Biochemist: The target is a response regulator receiver protein from Terriglobia.

Target sequence: MAYITLLGLENDLAEQLTDVLGAQQHHVRITDSVDDAVRQGADIVFSTGDAPNYRELIRELASRAGDLAVVVVSRFPENSRWLDALELGAADYCGAPFEPVMMRWLVDSVMRRPRAAAA

Starting binder sequence: MEEEERHEEGGEGNERLEEALRRSREAFRARIEEKIEQAKEAIDELLEELGLDEEEAKYRKRELMLAAMFPLREFINYYFRLMRLVREILRRR

Folding the sequences together gives this model.
């Protein structure tokens, strides 16, 4: 079980992710506030990749909670956006539709990430 | 006259470094896109041999492509962390 925060997602994407992740027994919260996302101490933050300011959100999350795993969420996934997210320091990137098997693999892989200081 | 002092004088070494890093970044991203395309082609060939109906083949292709991206993610993270470290070290001279 992981503690997951959804940050800044459009309502339909947040609902889909809550349904899939909740069915996998993860604890899911929704917020529009970076302050809340940092204070909640989640294991993973799924942050929007579709808003104009999404890069600023990712940089702010990384600077304020260095070990926090951030997954960027896009309605229309593209390889270049995946590379952009990883370059910003996100742990991963995903897009709709959120298939249960794929979301399980993503969460498992993100939770297994070495810490910043890991060898 | 805009060519005069707007630009910092000690920035020439940094400009060469940033240009080299930019080229490395672009080359790396192009190589990753190439590997993604190669995986797509291999998966297409595999699925065609399996004889699935069209709807199931589309579903399986998406599934297999997502799984193929997993090992690349760790390598991409490593590359960008390395480039940030390289930039930090070389800017300090």
């Amino acid at each position: 079980m992981a503690y997951i925060t959804l940050l800044g997602l459009e309502n339909d994407l947040a609902e889909q992710l809550t349904d899939v992740l909740g069915a996998q027994q993860h604890h899911v919260r929704i917020t529009d506030s970076v302050d809340d996302a940092v204070r909640q101490g989640a294991d993973i933050v799924f942050s929007t990749g579709d808003a104009p300011n999404y890069r600023e959100l990712i940089r702010e999350l990384a600077s304020r909670a260095g070990d926090l795993a951030v997954v960027v969420v896009s309605r229309f996934p593209e390889n270049s956006r995946w590379l952009d997210a990883l370059e910003l320091g996100a742990a991963d990137y995903c897009g709709a539709p959120f298939e249960p098997v794929m979301m399980r693999w993503l969460v498992d892989s993100v939770m297994r990430r070495p810490r910043a200081a890991a060898a | 006259m805009e060519e005069e002092e707007r630009h910092e004088e000690g920035g020439e070494g940094n400009e060469r470094l940033e240009e080299a890093l930019r080229r490395s970044r672009e080359a790396f991203r192009a190589r990753i896109e190439e590997k993604i395309e190669q995986a797509k082609e291999a998966i297409d060939e595999l699925l065609e041999e399996l004889g699935l109906d069209e709807e199931e083949a589309k579903y399986r292709k998406r599934e297999l492509m997502l799984a193929a991206m997993f090992p690349l993610r760790e390598f991409i993270n490593y590359y960008f962390r390395l480039m940030r470290l390289v930039r930090e070290i070389l800017r300090r001279r």

Structural biologist: All structures and effects here are computed rather than measured, with each effect drawn from comparing predicted interfaces.

Biochemist: True or false: relative to the starting binder, L66Y would favor binding.

Structural biologist: True, by prediction. Leucine rests against target M102, whereas tyrosine reaches target W105 and L106. Its larger aromatic ring probably suits that hydrophobic patch. This mutant becomes the baseline.

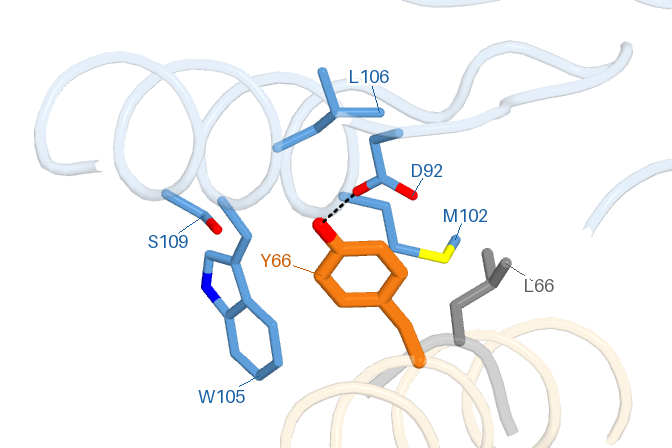
Binder mutation L66Y, with the old side chain gray, the new one orange, and target residues including M102, W105 and L106 blue. In every panel, a dashed line is a polar contact in that particular model; the text counts only contacts that most of the models share.

Biochemist: Imagine the baseline with only F80Y changed. How would its affinity compare?

Structural biologist: Predicted affinity is lower, so F80 stays. Both rings contact target L86 and E87, but binder E33 loses touch with target L83. The added hydroxyl may be awkward to accommodate here.

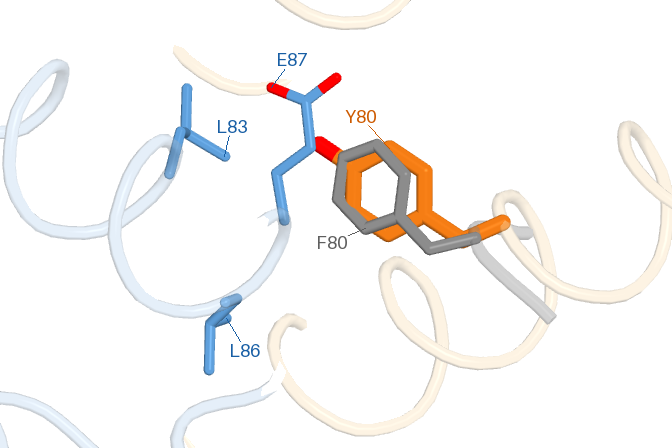
F80Y beside target L83, L86 and E87.

Biochemist: R29K: good idea or bad idea for binding?

Structural biologist: Bad idea; predicted binding drops sharply, so R29 stays. Lysine keeps the salt bridges to target D84 and E87 but loses the hydrogen bond to the target's S80 backbone. Positive charge alone apparently cannot replace arginine's branched, hydrogen-bonding tip.

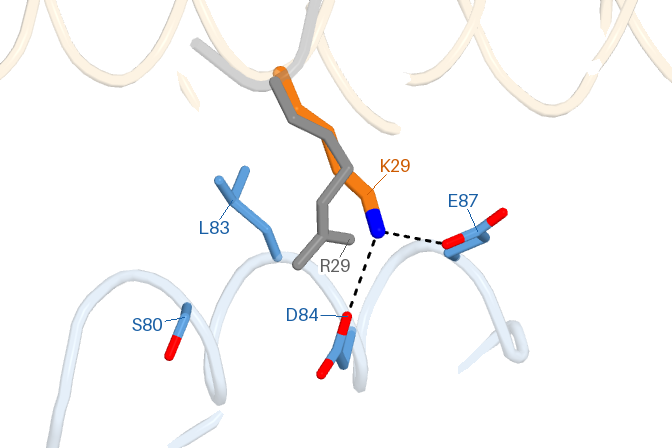
R29K beside target S80, L83, D84 and E87.

Biochemist: Does R29F/E33L improve binding, or is it a liability?

Structural biologist: It's a major predicted liability and is dropped. The complex cannot be modelled reliably, so the new contacts are unknown. Phenylalanine cannot form arginine's salt bridges, but this pair doesn't separate the two mutations' effects.

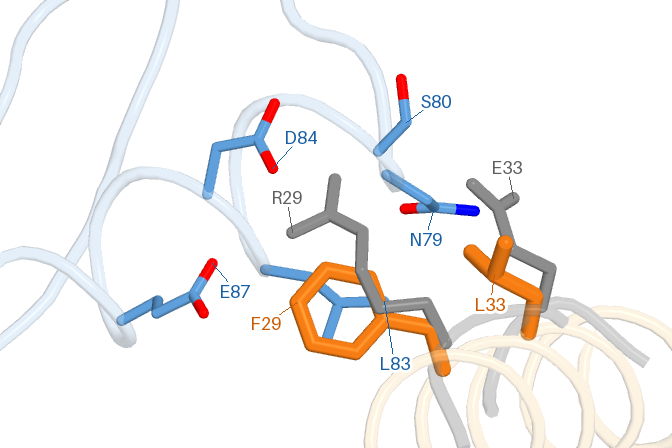
R29F/E33L with target N79, S80, L83, D84 and E87.

Biochemist: Can you tell me whether binding gets worse or better with E33M?

Structural biologist: Most likely neither, according to the prediction, and the baseline stands. Methionine lies against target N79 and L83 as glutamate does, suggesting that the charge matters little here.

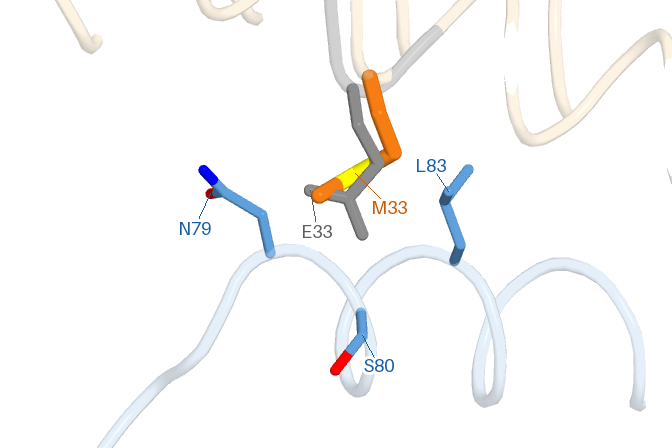
E33M near target N79, S80 and L83.

Biochemist: True or false: F80M would favor binding.

Structural biologist: False; it is predicted to disfavor binding strongly. Phenylalanine sits against target L86 and E87, while the methionine mutant has no trustworthy placement. Taken with the tyrosine result, this suggests a need for a rigid, nonpolar ring. F80 remains.

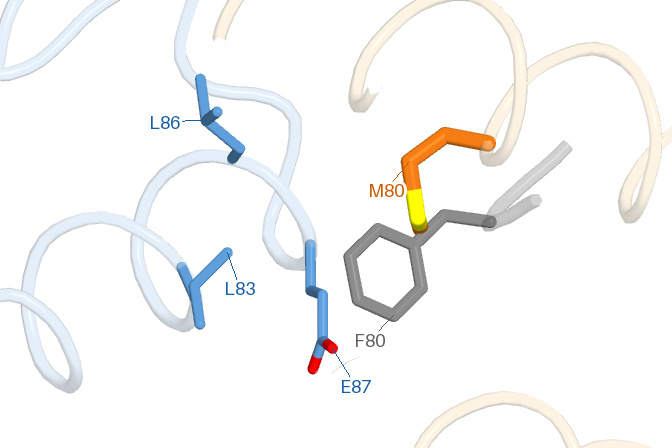
F80M with target L83, L86 and E87.

Biochemist: Suppose the binder differs from the baseline only by R29Y/E33N. What happens to affinity?

Structural biologist: It is predicted to be far lower, so neither mutation is kept. Losing arginine's salt bridges to target D84 and E87 is a plausible contributor, but the modelled arrangement is too uncertain to show what either new residue does.

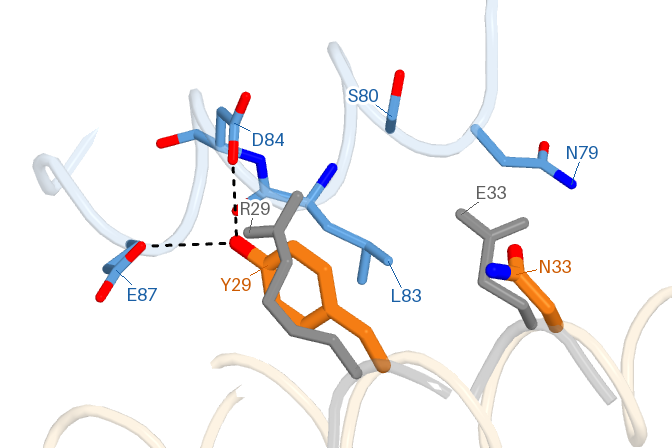
R29Y/E33N with target N79, S80, L83, D84 and E87.

Biochemist: Is R62H a good or bad idea?

Structural biologist: A bad one; computed binding drops, and R62 stays. Arginine touches target M102 and forms a salt bridge with target E99. Histidine, shorter and mostly uncharged, retains only the M102 contact, which probably explains the loss.

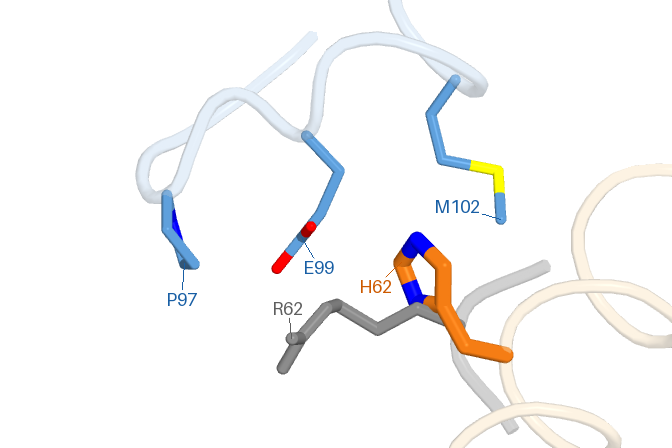
R62H near target P97, E99 and M102.

Biochemist: Is R62K/R84E an improvement or a liability?

Structural biologist: A predicted liability, so the baseline holds. Binder K62 keeps the salt bridge to target E99 but loses arginine's packing against it and target M102. Binder E84 gives up a glancing contact with target E87. Either change could be responsible.

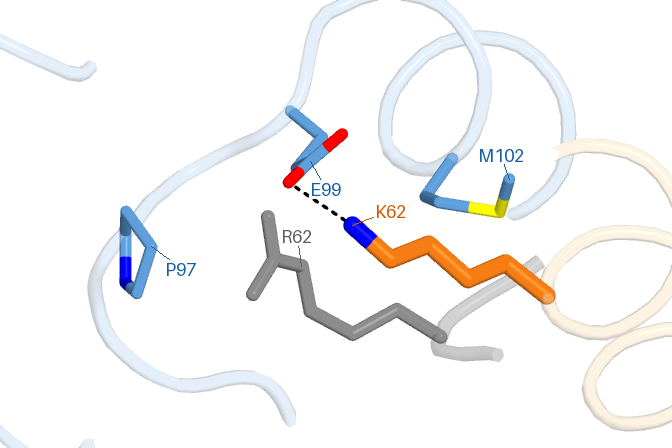
R62K near target P97, E99 and M102.

Biochemist: Does binding get worse or better with I36T/F70Q?

Structural biologist: Worse, in the prediction, and the pair is discarded. The smaller threonine only grazes target N79 and W82, where isoleucine sits snugly. Glutamine replaces phenylalanine's packing against target S109 with a hydrogen bond. Reduced nonpolar contact at either site may outweigh that bond.

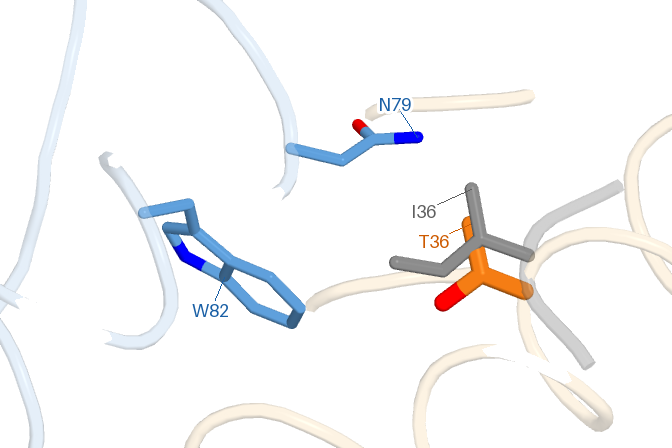
I36T beside target N79 and W82.

Biochemist: True or false: R84N would favor binding over the baseline.

Structural biologist: False; it is expected to weaken binding, so R84 stays. Arginine only brushes target E87, and asparagine makes no consistent contact. That small difference explains little, though longer-range attraction to the acidic patch may contribute.

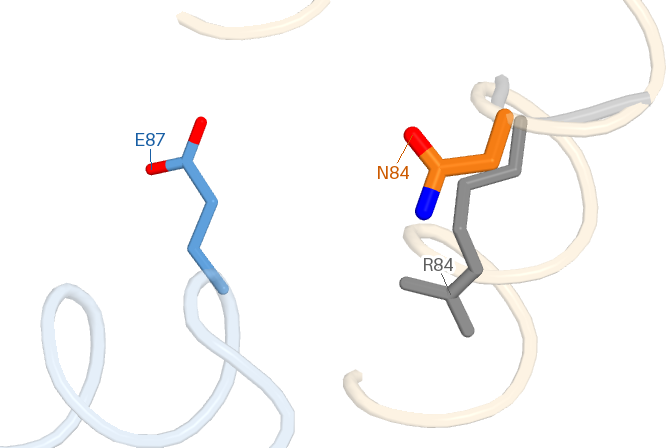
R84N with target E87.

Biochemist: Picture the baseline with M69R/R73K. How would affinity compare?

Structural biologist: Predicted affinity is higher, and both mutations enter the baseline. Binder R69 leans on target W82 as methionine does. Binder K73 lets go of that tryptophan but keeps the salt bridge to target D92 and the hydrogen bond to target S109. These contacts don't clearly explain the gain, and neither mutation can be credited alone.

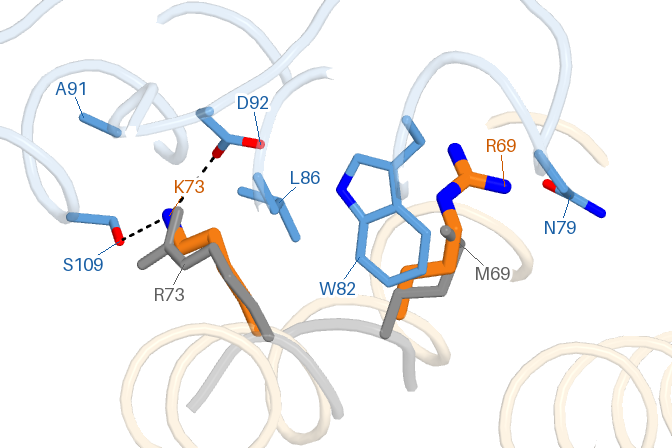
M69R/R73K among target residues including W82, L86, D92 and S109.

Biochemist: Y59R: good idea or bad?

Structural biologist: Good idea; modelled affinity rises, and it is carried forward. Both side chains touch target E99. A positive charge beside that glutamate probably helps, although no salt bridge appears.

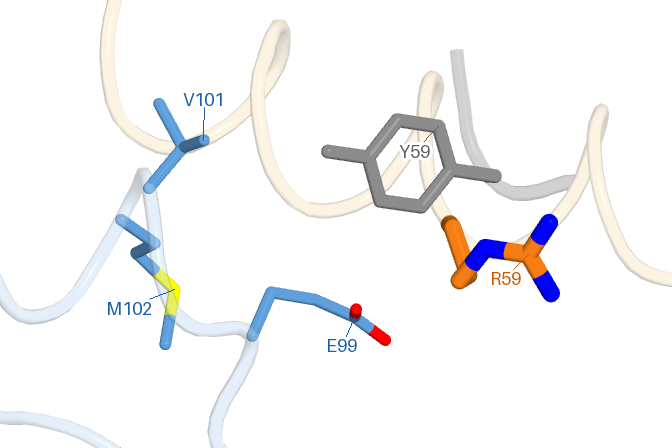
Y59R near target E99, V101 and M102.

Biochemist: Does I36L help binding or hurt it?

Structural biologist: It improves predicted binding and joins the baseline. Leucine meets the same target residues, N79 and W82. Elsewhere, binder R69 gains a hydrogen bond to the target's Y93 backbone, and binder F70 reaches target W105. The different branching may let the helices settle more favorably.

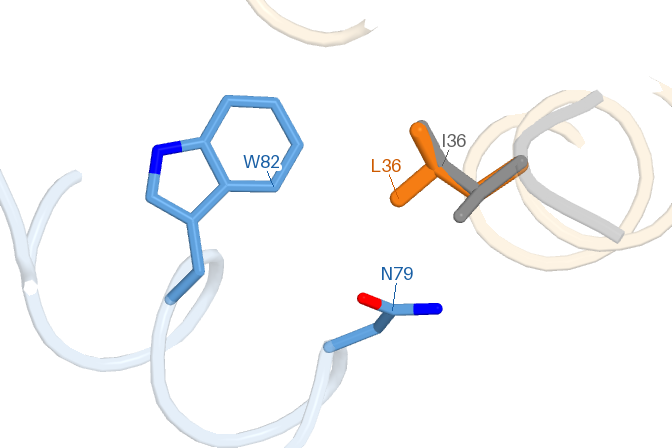
I36L beside target N79 and W82.

Biochemist: Can you tell me whether R29Y alone makes binding worse or better?

Structural biologist: Worse, going by the prediction, so R29 remains. Tyrosine touches target S80 and L83 and hydrogen-bonds to target D84, but forfeits the salt bridges and the S80 backbone bond. Its new interactions apparently don't compensate.

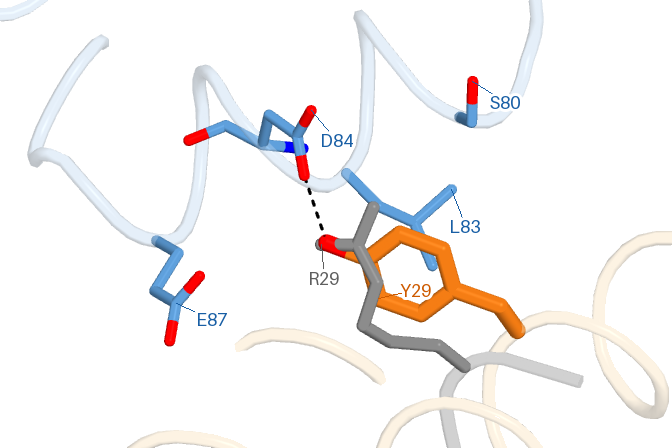
R29Y beside target S80, L83, D84 and E87.

Biochemist: True or false: E63P would favor binding.

Structural biologist: False; predicted binding weakens, and E63 stays. Proline removes a negative charge near target E99 and adds contact with target M102, but binder F70 loses target W105. Proline lacks a backbone amide hydrogen and may distort the binder's second helix.

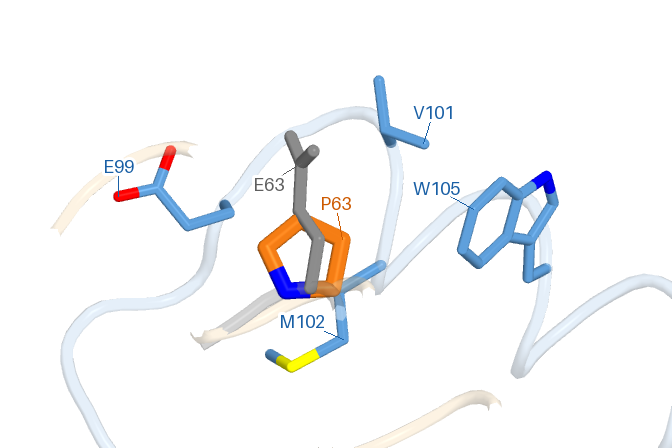
E63P near target E99, V101, M102 and W105.

Biochemist: Imagine E63R instead. How would affinity compare with the baseline?

Structural biologist: It is computed to be lower, so this is dropped too. Arginine keeps contact with target V101 and W105 but leaves target E99 rather than pairing with it. Binder R59 also loses that glutamate, perhaps because the neighboring arginines crowd or repel each other.

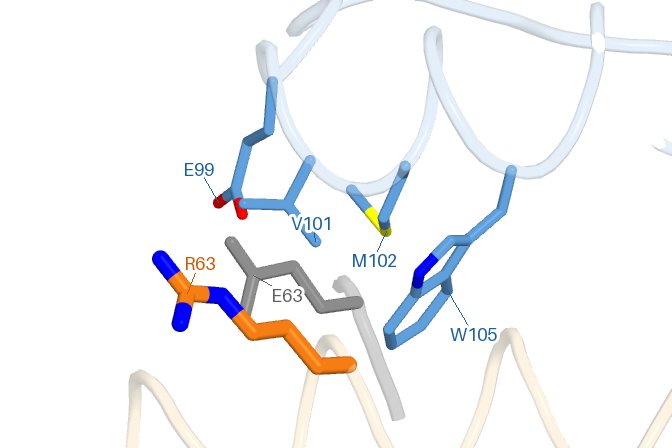
E63R near target E99, V101, M102 and W105.

Biochemist: E33L by itself: good idea or bad?

Structural biologist: Neither, really. Predicted binding holds steady, and the baseline is unchanged. Leucine keeps contact with target N79 and trades target S80 for L83. That tolerance points toward R29F as the trouble in R29F/E33L, although the baseline differs.

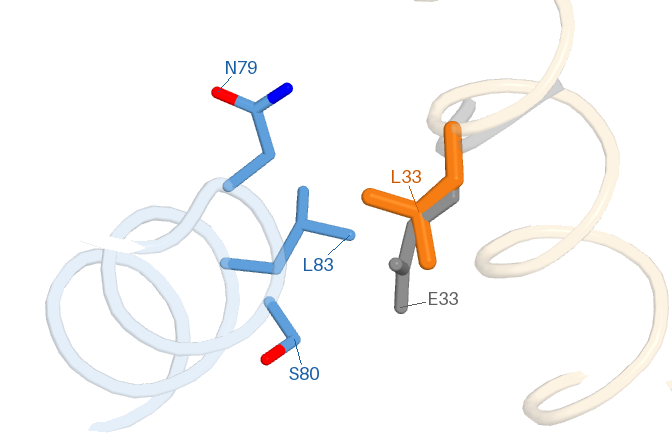
E33L near target N79, S80 and L83.

Biochemist: Does R59H improve binding, or is it a liability?

Structural biologist: It's a predicted liability, so R59 stays. Histidine maintains contact with target E99 and even adds a hydrogen bond. Since arginine outperforms both histidine and tyrosine, a full positive charge seems more valuable here.

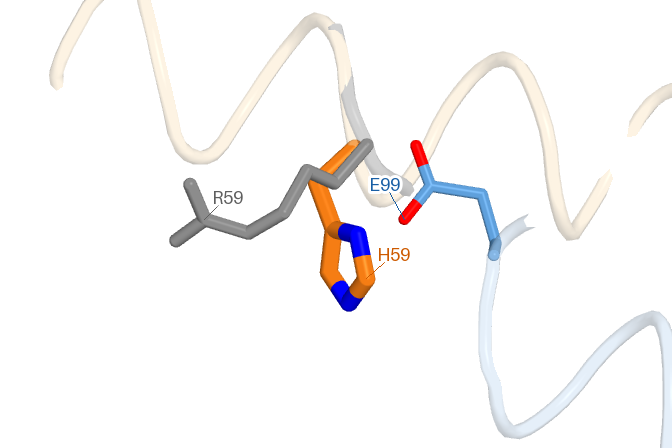
R59H beside target E99.

Biochemist: Which design comes out best overall?

Structural biologist: The one carrying I36L/Y59R/L66Y/M69R/R73K. It is predicted to bind far better than the starting binder, with a confidently modelled interface.

Final sequence: MEEEERHEEGGEGNERLEEALRRSREAFRARIEEKLEQAKEAIDELLEELGLDEEEAKRRKRELMYAARFPLKEFINYYFRLMRLVREILRRR

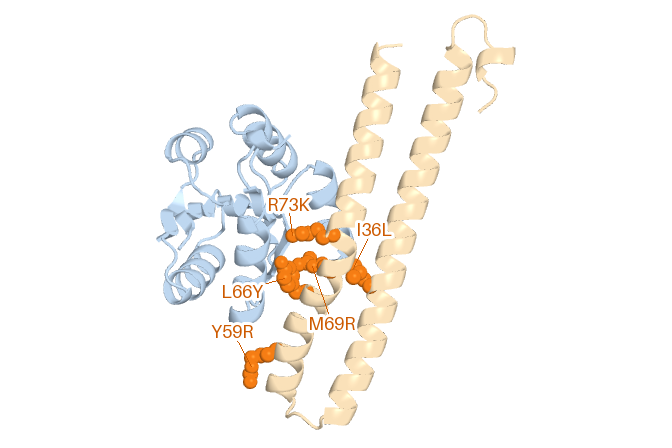
The final complex, with the target pale blue, the binder pale orange, and side chains that differ from the start as orange spheres.

Biochemist: What does this target want from a binder?

Structural biologist: The predictions favor hydrophobic packing bordered by positive side chains. Binder I32, L36, I76 and F80 cover the target's W82, L83 and L86 patch, with leucine preferred at 36 and phenylalanine at 80. Binder Y66 supplies an aromatic ring for target M102, W105 and L106, and in the final model also hydrogen-bonds to target D92.

Around that core, binder R25 and R29 pair with target E87, and R29 also engages target D84 and the S80 backbone. Binder R84 reaches the backbone of target E87. Binder R69 and K73, favored as a pair, form salt bridges with target D92, while arginines at binder positions 59 and 62 suit target E99. Binder position 33 is more forgiving, accepting glutamate, methionine or leucine.

On the binder, the predictions argue against replacing R29 or F80, even with close relatives, and against giving up the positive charge at 59, 62 or 84. They also disfavor the polar pair I36T/F70Q, and proline or arginine at 63, where glutamate fares better despite the like charge nearby.